Designing a minibinder for an Emticicia outer membrane protein

The target is an outer membrane protein beta-barrel domain-containing protein from Emticicia, possibly one domain of it.

Target sequence: MKKIITTAMLCFLSFLSIRSLQAQGFYNGPKTLNAGLFFGYGTGVGASFDARVHEYLSVGAMGAFTSQNYIGGTRSSVSLSARGAFHAGKLINQTMQTNNEDFDPYAGILVGLRAESYLQNQTKGLVGIFVGGRYYFQSKLGIYMELGAPYSSVGITYKF

Starting binder sequence: DERALKILEIMKQILEVFREIIKKIKAEVESEDDDSPEKEFILEMLDMMLDNIAGMLEFIDWAQEFVRNNQ

Computed backbone of the complex, before any changes:
Amino acid sequence: MKKIITTAMLCFLSFLSIRSLQAQGFYNGPKTLNAGLFFGYGTGVGASFDARVHEYLSVGAMGAFTSQNYIGGTRSSVSLSARGAFHAGKLINQTMQTNNEDFDPYAGILVGLRAESYLQNQTKGLVGIFVGGRYYFQSKLGIYMELGAPYSSVGITYKF
Amino acid sequence: DERALKILEIMKQILEVFREIIKKIKAEVESEDDDSPEKEFILEMLDMMLDNIAGMLEFIDWAQEFVRNNQ
């Protein structure tokens, strides 16, 4: 109980912090809403919201619902996490003297909670790593792919 | 469309490269002469990444076939 409330409060405080930093004139970079297929503790769907708060850094939240089928039942997992990522696109462009703004590579960590429904409900701590990239084939719409543990994903990204 | 198939093929190639890199890292970690809990945690994370790559490759294969069948 306390861990779920703490994780939810961390995600909520992260959202409020992004809003507060932007209101104070702190770096107001792009925000992305990402949704797609998730792989980890089974297969399923999930979404994340990330806001760039520095030219190299983003913060955000992620939720996922995945399930595994066993003989005699289905095991479901639900997770909610806060995450932070380092974005390498500007460094790559500067080093190679390019100006590719359609590609947004990143790597990061996440912390949160995972609730599992098997014989009985159990809640466990969640820590993870990921690397990924977003490619925008339109000004605000693109695809993304993340490779990580415990979660990997692929889907659609929307930048606003 | 042919643009979508090309993007899917590039994604597949990237995943295959990462899979080989992770396999090499796993082999390096396995060759270490210790039994620490940190080693076991790292190996578990690498195995999770390999399992996830396999699922992502299956999805990309399905997506390529779907696009080909609906051209």

All structures and binding effects described here are computed, and none has been measured.

Step 1. What happens when the binder takes M to V at position 49 and N to M at position 52, both in helix 2? M49 rests on the target's L147, G148 and A149, while N52 touches F39 and hydrogen-bonds to S152 and the backbone of F39, G148 and P150. Result: The variant scores below the parent (the best design so far), which is kept. No reliable bound arrangement emerges. Methionine cannot replace those side-chain hydrogen bonds and valine has less reach, so either may contribute.

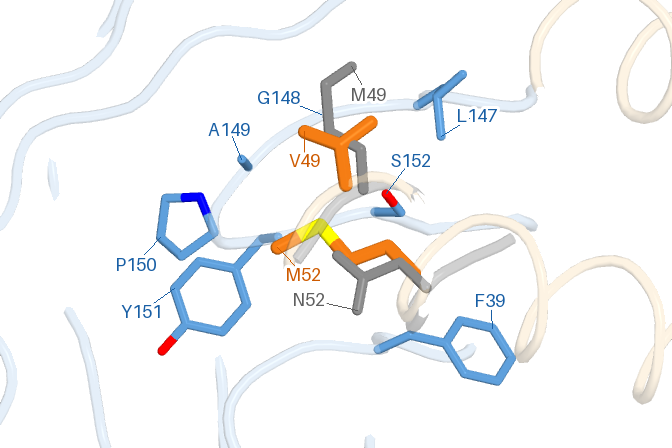
N to M at 52 and M to V at 49, laid onto the parent's pose near target F39 and L147 to S152, with old side chains gray, new ones orange and target residues blue. These views use one predicted model apiece and draw its polar contacts as dashes; the text follows the consensus of the predictions, so the two can differ.

Step 2. How does helix 2 respond to M to Q at position 48 and N to S at position 52? M48 lies against target A149 and P150, beside the hydrogen bonds of N52. Result: Predicted binding weakens, and the parent stays. The binder's placement is uncertain; glutamine may be too polar for that alanine and proline, but its effect is not isolated.

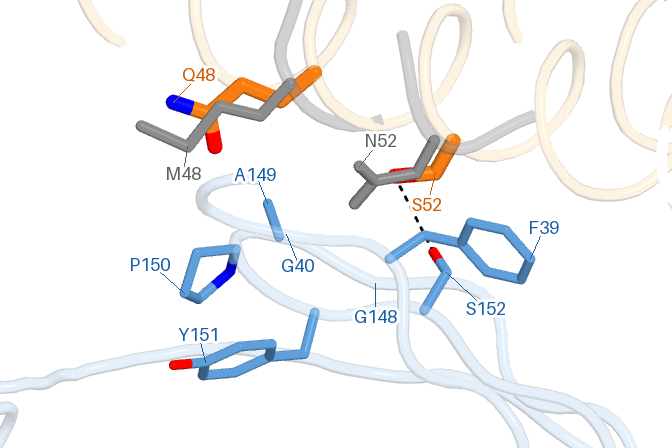
N to S at 52 and M to Q at 48, near target F39, G40 and G148 to S152.

Step 3. What if N to S at position 52 comes with E to D at position 58? Both are in helix 2, where N52 bonds to the target's backbone and E58 has no lasting contact. Result: This pair also scores below the parent and is dropped. Without a dependable pose, the cause is unclear, though aspartate generally suits helices less well than glutamate.

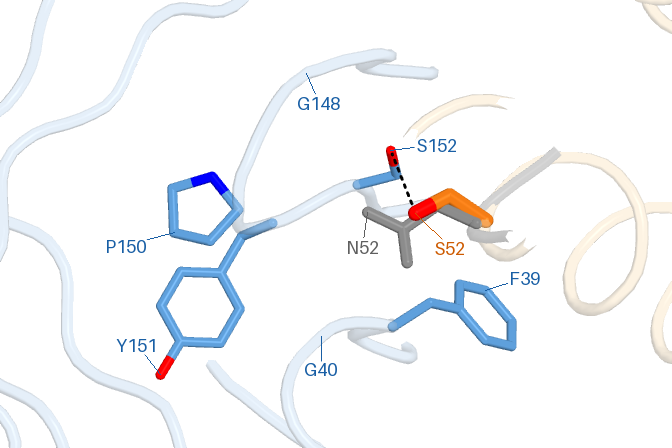
N to S at 52, near target F39, G148, P150 and S152.

Step 4. How does I to M at position 7 fare alongside N to S at position 52? I7, in helix 1, only grazes target I143, and N52 still has its hydrogen bonds. Result: The variant is predicted to bind more weakly and is set aside, with no trustworthy pose. Serine is common to steps 2 to 4, suggesting that it does not suit this parent.

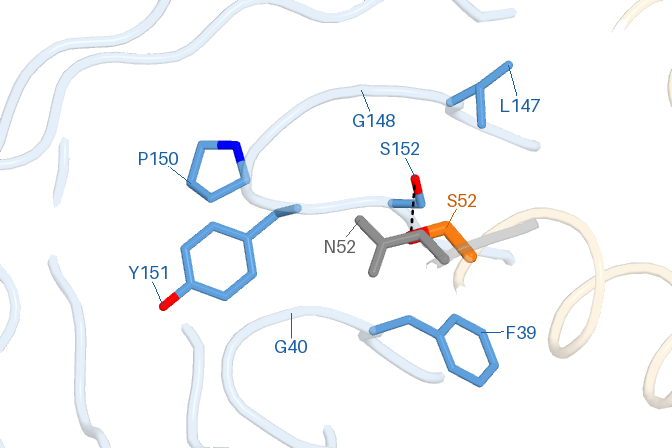
N to S at 52, beside target F39, L147, G148, P150 and S152.

Step 5. What follows from R to L at position 3 and L to I at position 15, in helix 1? R3 brushes target F137, and L15 leans on M145. Result: The parent stays, as the variant scores below it and has no well-defined position on the target. Isoleucine branches close to the backbone and may fit awkwardly, although losing the arginine could also matter.

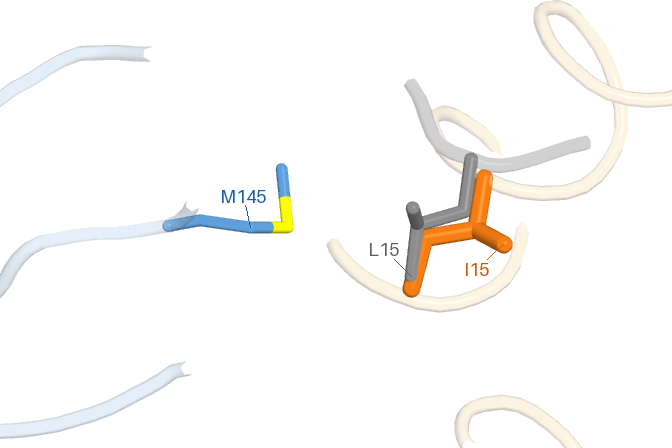
L to I at 15, beside target M145.

Step 6. What do M to K at position 45 and M to Q at position 49 do? In helix 2, M45 covers target I129 and A149, and M49 covers L147 to A149. Result: Binding is predicted to be weaker, so neither is kept. The pose is unresolved, plausibly because charged and polar groups are poor partners for this nonpolar strand surface.

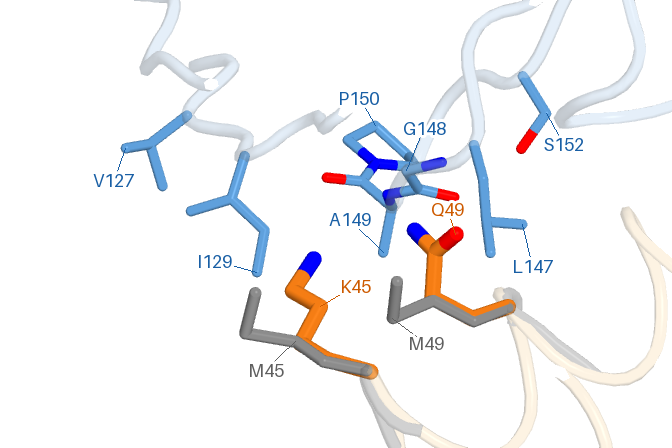
M to K at 45 and M to Q at 49, laid onto the parent's pose near target I129 and L147 to P150.

Step 7. What about M to S at position 56 and F to L at position 59? These helix 2 residues meet the target's strands, M56 at F39 and M145, and F59 at L37 and V154. Result: The variant scores below the parent and is discarded. It finds no convincing placement, perhaps because both replacements remove hydrophobic bulk.

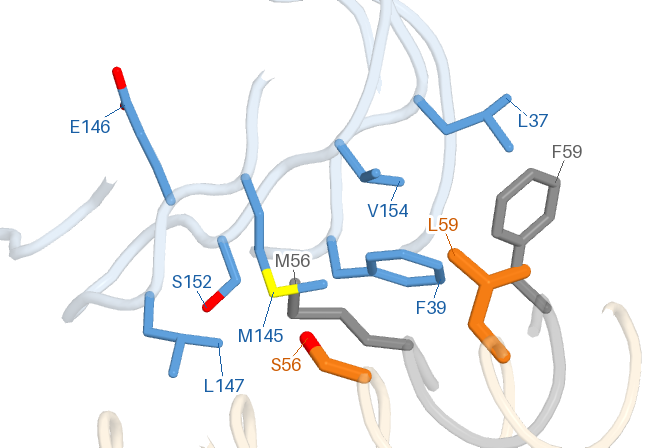
M to S at 56 and F to L at 59, near target L37, F39, M145 and V154.

Step 8. How does helix 1 take I to F at position 7 and L to E at position 15? I7 is in slight contact with target I143, and L15 sits on M145. Result: Weaker binding is predicted, leaving the parent in place. The pose is doubtful. A charge against methionine is a likely cost, and the phenylalanine cannot be judged separately.

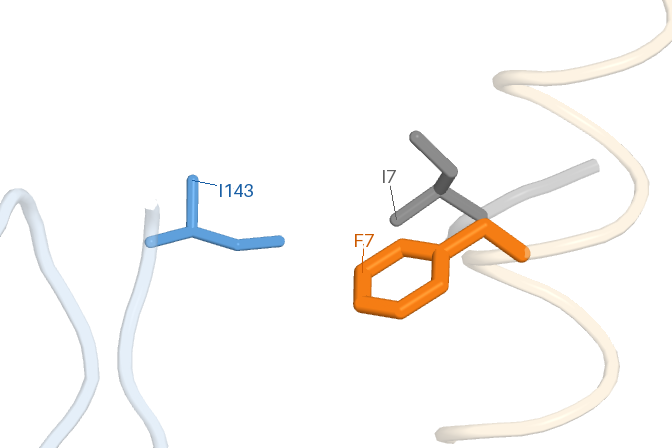
I to F at 7, beside target I143.

Step 9. What is the effect of D to S at position 1 and E to A at position 38? Neither D1, in the opening loop, nor E38, in helix 2, touches the target consistently. Result: The variant scores above the parent, and both replacements are carried forward. The new residues make no lasting contact either, so contacts do not explain the gain; reduced negative charge or a steadier helix might.

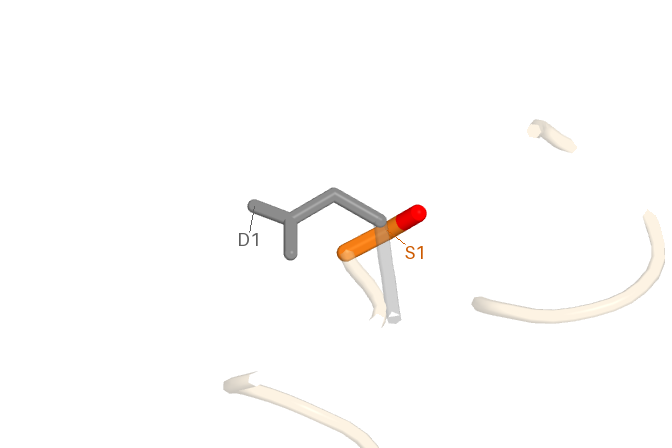
D to S at 1, with no target residue close enough to be drawn.

Step 10. What happens with L to A at position 15 and N to S at position 52? L15, in helix 1, contacts target M145; N52, in helix 2, bonds to S152 and the backbone of F39, G148 and P150. Result: This design is predicted to bind far more tightly and becomes the parent. A15 now meets target L147, while S52 retains the hydrogen bonds to G148 and S152 and lies against Y151. Binder M56 gains L147 and S153, M49 trades L147 for I129, and M45 leaves A149. Two smaller side chains may let the helices settle differently on the strands. Given steps 2 to 4, serine's value probably depends on its surroundings, and neither replacement can take sole credit.

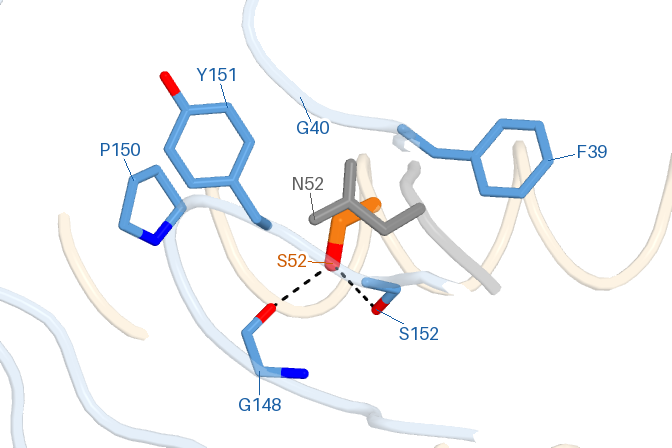
N to S at 52, near target F39, G148, Y151 and S152.

Step 11. How do F to Y at position 18 and S to N at position 52 compare with this parent? F18, in helix 1, rests on target V131 and L147, and S52 bonds to G148 and S152. Result: The variant scores far below the parent and is dropped. Y18 keeps the same partners. N52 regains backbone bonds to F39 and P150 but loses Y151 and S152, and binder A15 loses L147. Asparagine may disturb the fit, and tyrosine's hydroxyl may be unwelcome on a nonpolar patch.

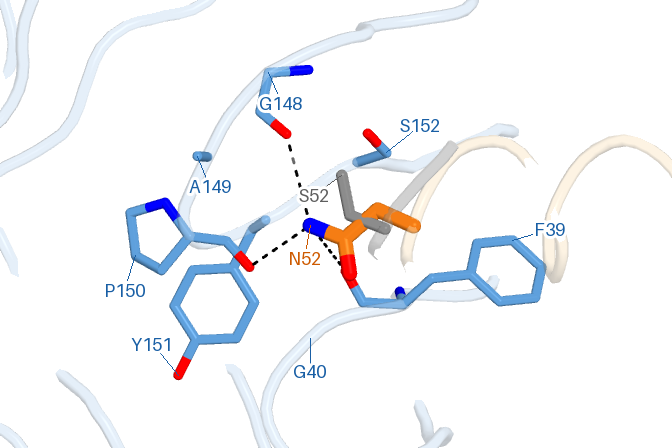
S to N at 52, near target F39 and G148 to S152.

Step 12. What comes of I to M at position 7 and I to T at position 22, both in helix 1? I7 just reaches target I143, and I22 has no regular contact. Result: Tighter binding is predicted, and both replacements join the parent. M7 lies against target Y135 and I143, while T22 stays clear. Methionine's longer, flexible chain plausibly extends the interface, though it is not isolated here and did not rescue step 4.

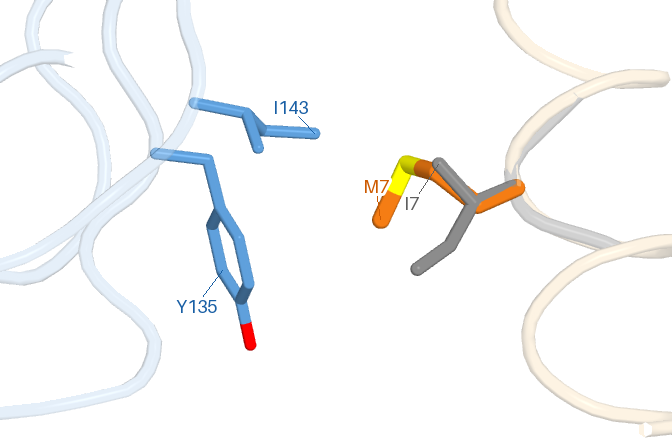
I to M at 7, beside target Y135 and I143.

Step 13. What do A to S at position 15 and G to S at position 55 change? A15, in helix 1, touches target L147; G55, in helix 2, skims F39. Result: The variant scores about level with the parent, which is retained. S15 keeps L147, and S55 rests on F39. Both sites appear to tolerate a small polar side chain.

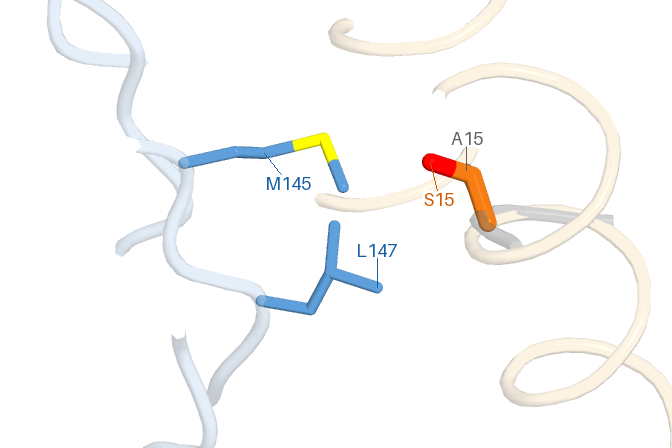
A to S at 15, beside target M145 and L147.

Step 14. What if helix 1 takes M to L at position 11 and A to E at position 15? M11 presses on target M145, and A15 on L147. Result: Much weaker binding is predicted, and the parent stands. No credible pose is found. As in step 8, a large, charged residue at 15 is the likely difficulty, though L11 may contribute.

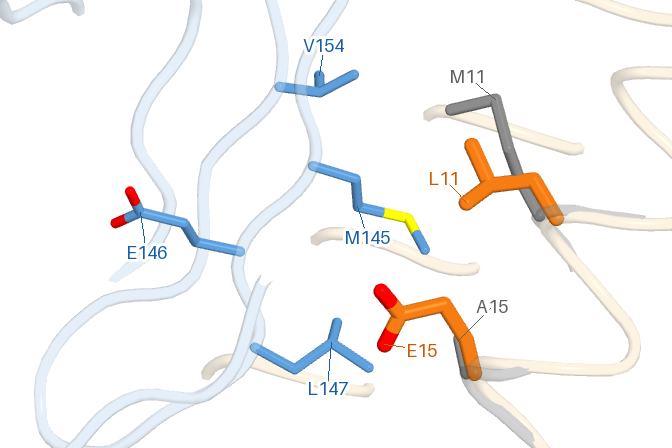
M to L at 11 and A to E at 15, laid onto the parent's pose near target M145, E146, L147 and V154.

Step 15. How do I to L at position 14 and G to D at position 55 fare? I14, in helix 1, contacts target M145, and G55 lightly meets F39. Result: The pair scores below the parent and is not kept. L14 holds M145, D55 touches F39, and binder M11 adds V154. The contacts do not account for the decline, though a negative charge beside an aromatic ring may be unfavorable.

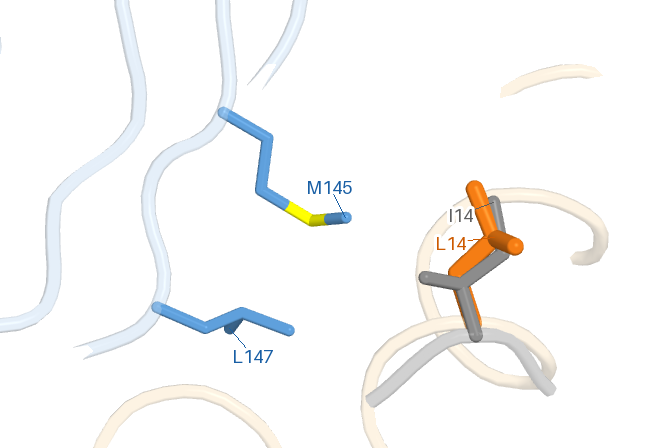
I to L at 14, beside target M145 and L147.

Step 16. What follows from F to M at position 18 and M to I at position 56? F18 spans target V131 and L147, while M56 reaches F39, M145, L147 and S152 to V154. Result: The variant is predicted to bind more weakly, so the parent remains. M18 loses V131, and I56 loses M145. The broad ring and the long chain probably cover this surface more fully.

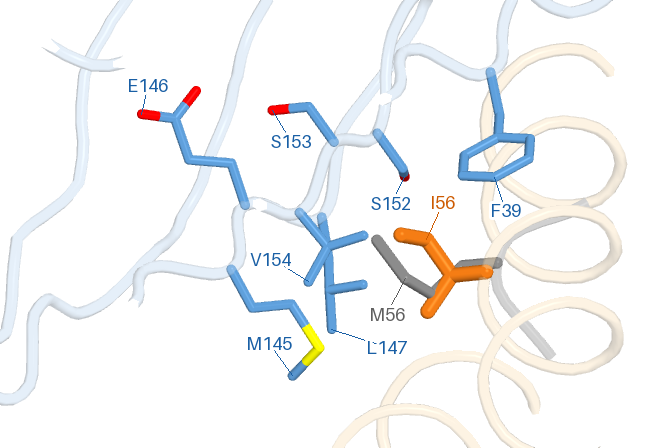
M to I at 56, near target F39, M145 to L147 and S152 to V154.

Step 17. What about V to T at position 17 with S to N at position 52? V17, in helix 1, makes no persistent contact; S52 touches target Y151 and bonds to G148 and S152. Result: The variant scores below the parent and is set aside. T17 stays off the target. N52 touches F39 and S152 and bonds to the backbone of G148 and P150, but binder A15 loses L147 and F59 loses F39. The echo of step 11 suggests that asparagine hinders packing elsewhere.

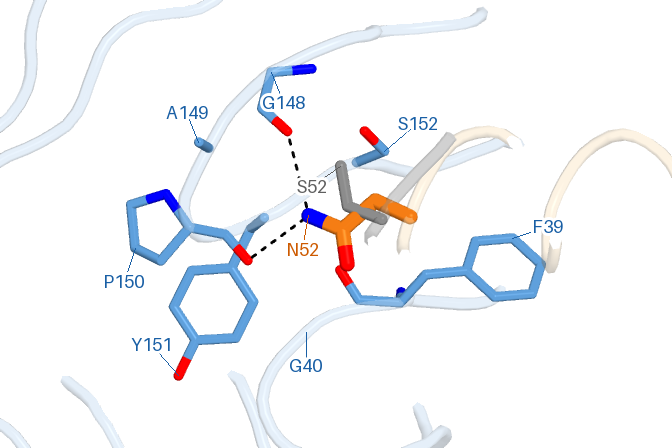
S to N at 52, beside target F39, G40 and G148 to S152.

Step 18. What happens with A to Y at position 15 and G to L at position 55? A15 sits against target L147, and G55 grazes F39. Result: The variant scores far below the parent and is dropped. Its placement is unreliable, perhaps because bulk at either site holds the helices off the strands.

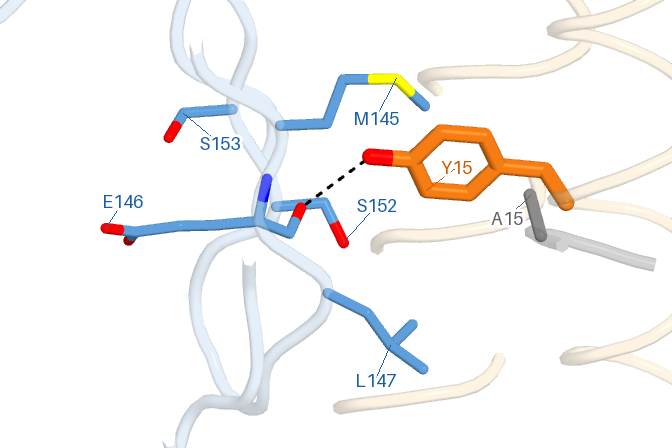
A to Y at 15, near target M145 to L147, S152 and S153.

The best design is that of step 12, which carries the replacements from steps 9, 10 and 12. It scores far above the start, and its modelled interface is confident.

Final binder sequence: SERALKMLEIMKQIAEVFREITKKIKAEVESEDDDSPAKEFILEMLDMMLDSIAGMLEFIDWAQEFVRNNQ

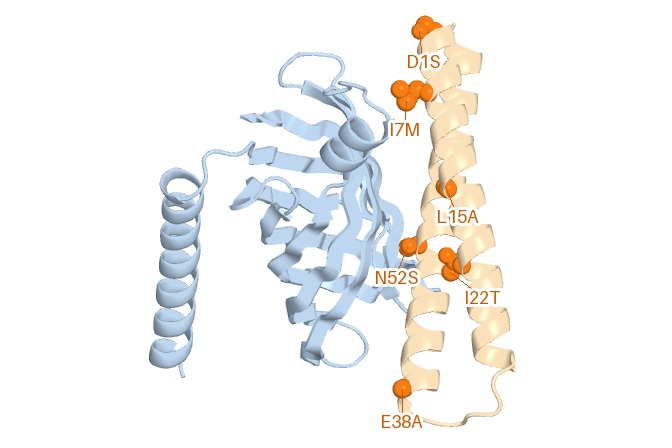
The final complex, with the target pale blue, the binder pale orange and side chains that differ from the start as orange spheres.

The predictions favor a binder that covers the target's strands with hydrophobic side chains. In helix 1, that means flexible M7 on target Y135 and I143, M11 and I14 on M145, and aromatic F18 across V131 and L147. In helix 2, it means M45 on G128, M48 on P150, M49 on I129, G148 and A149, long M56 between F39, M145, L147 and S152 to V154, and F59 on L37, F39 and V154.

Among these, the predictions favor small residues: alanine or serine at binder position 15, glycine or serine at 55, and, together with a small residue at 15, serine at 52 to hydrogen-bond with target G148 and S152. They argue against charge or bulk at 15 and 55, polar residues at 45, 48 and 49, a return to asparagine at 52, and smaller side chains at 18, 56 and 59. Since replacements always came in pairs, each preference is an inference.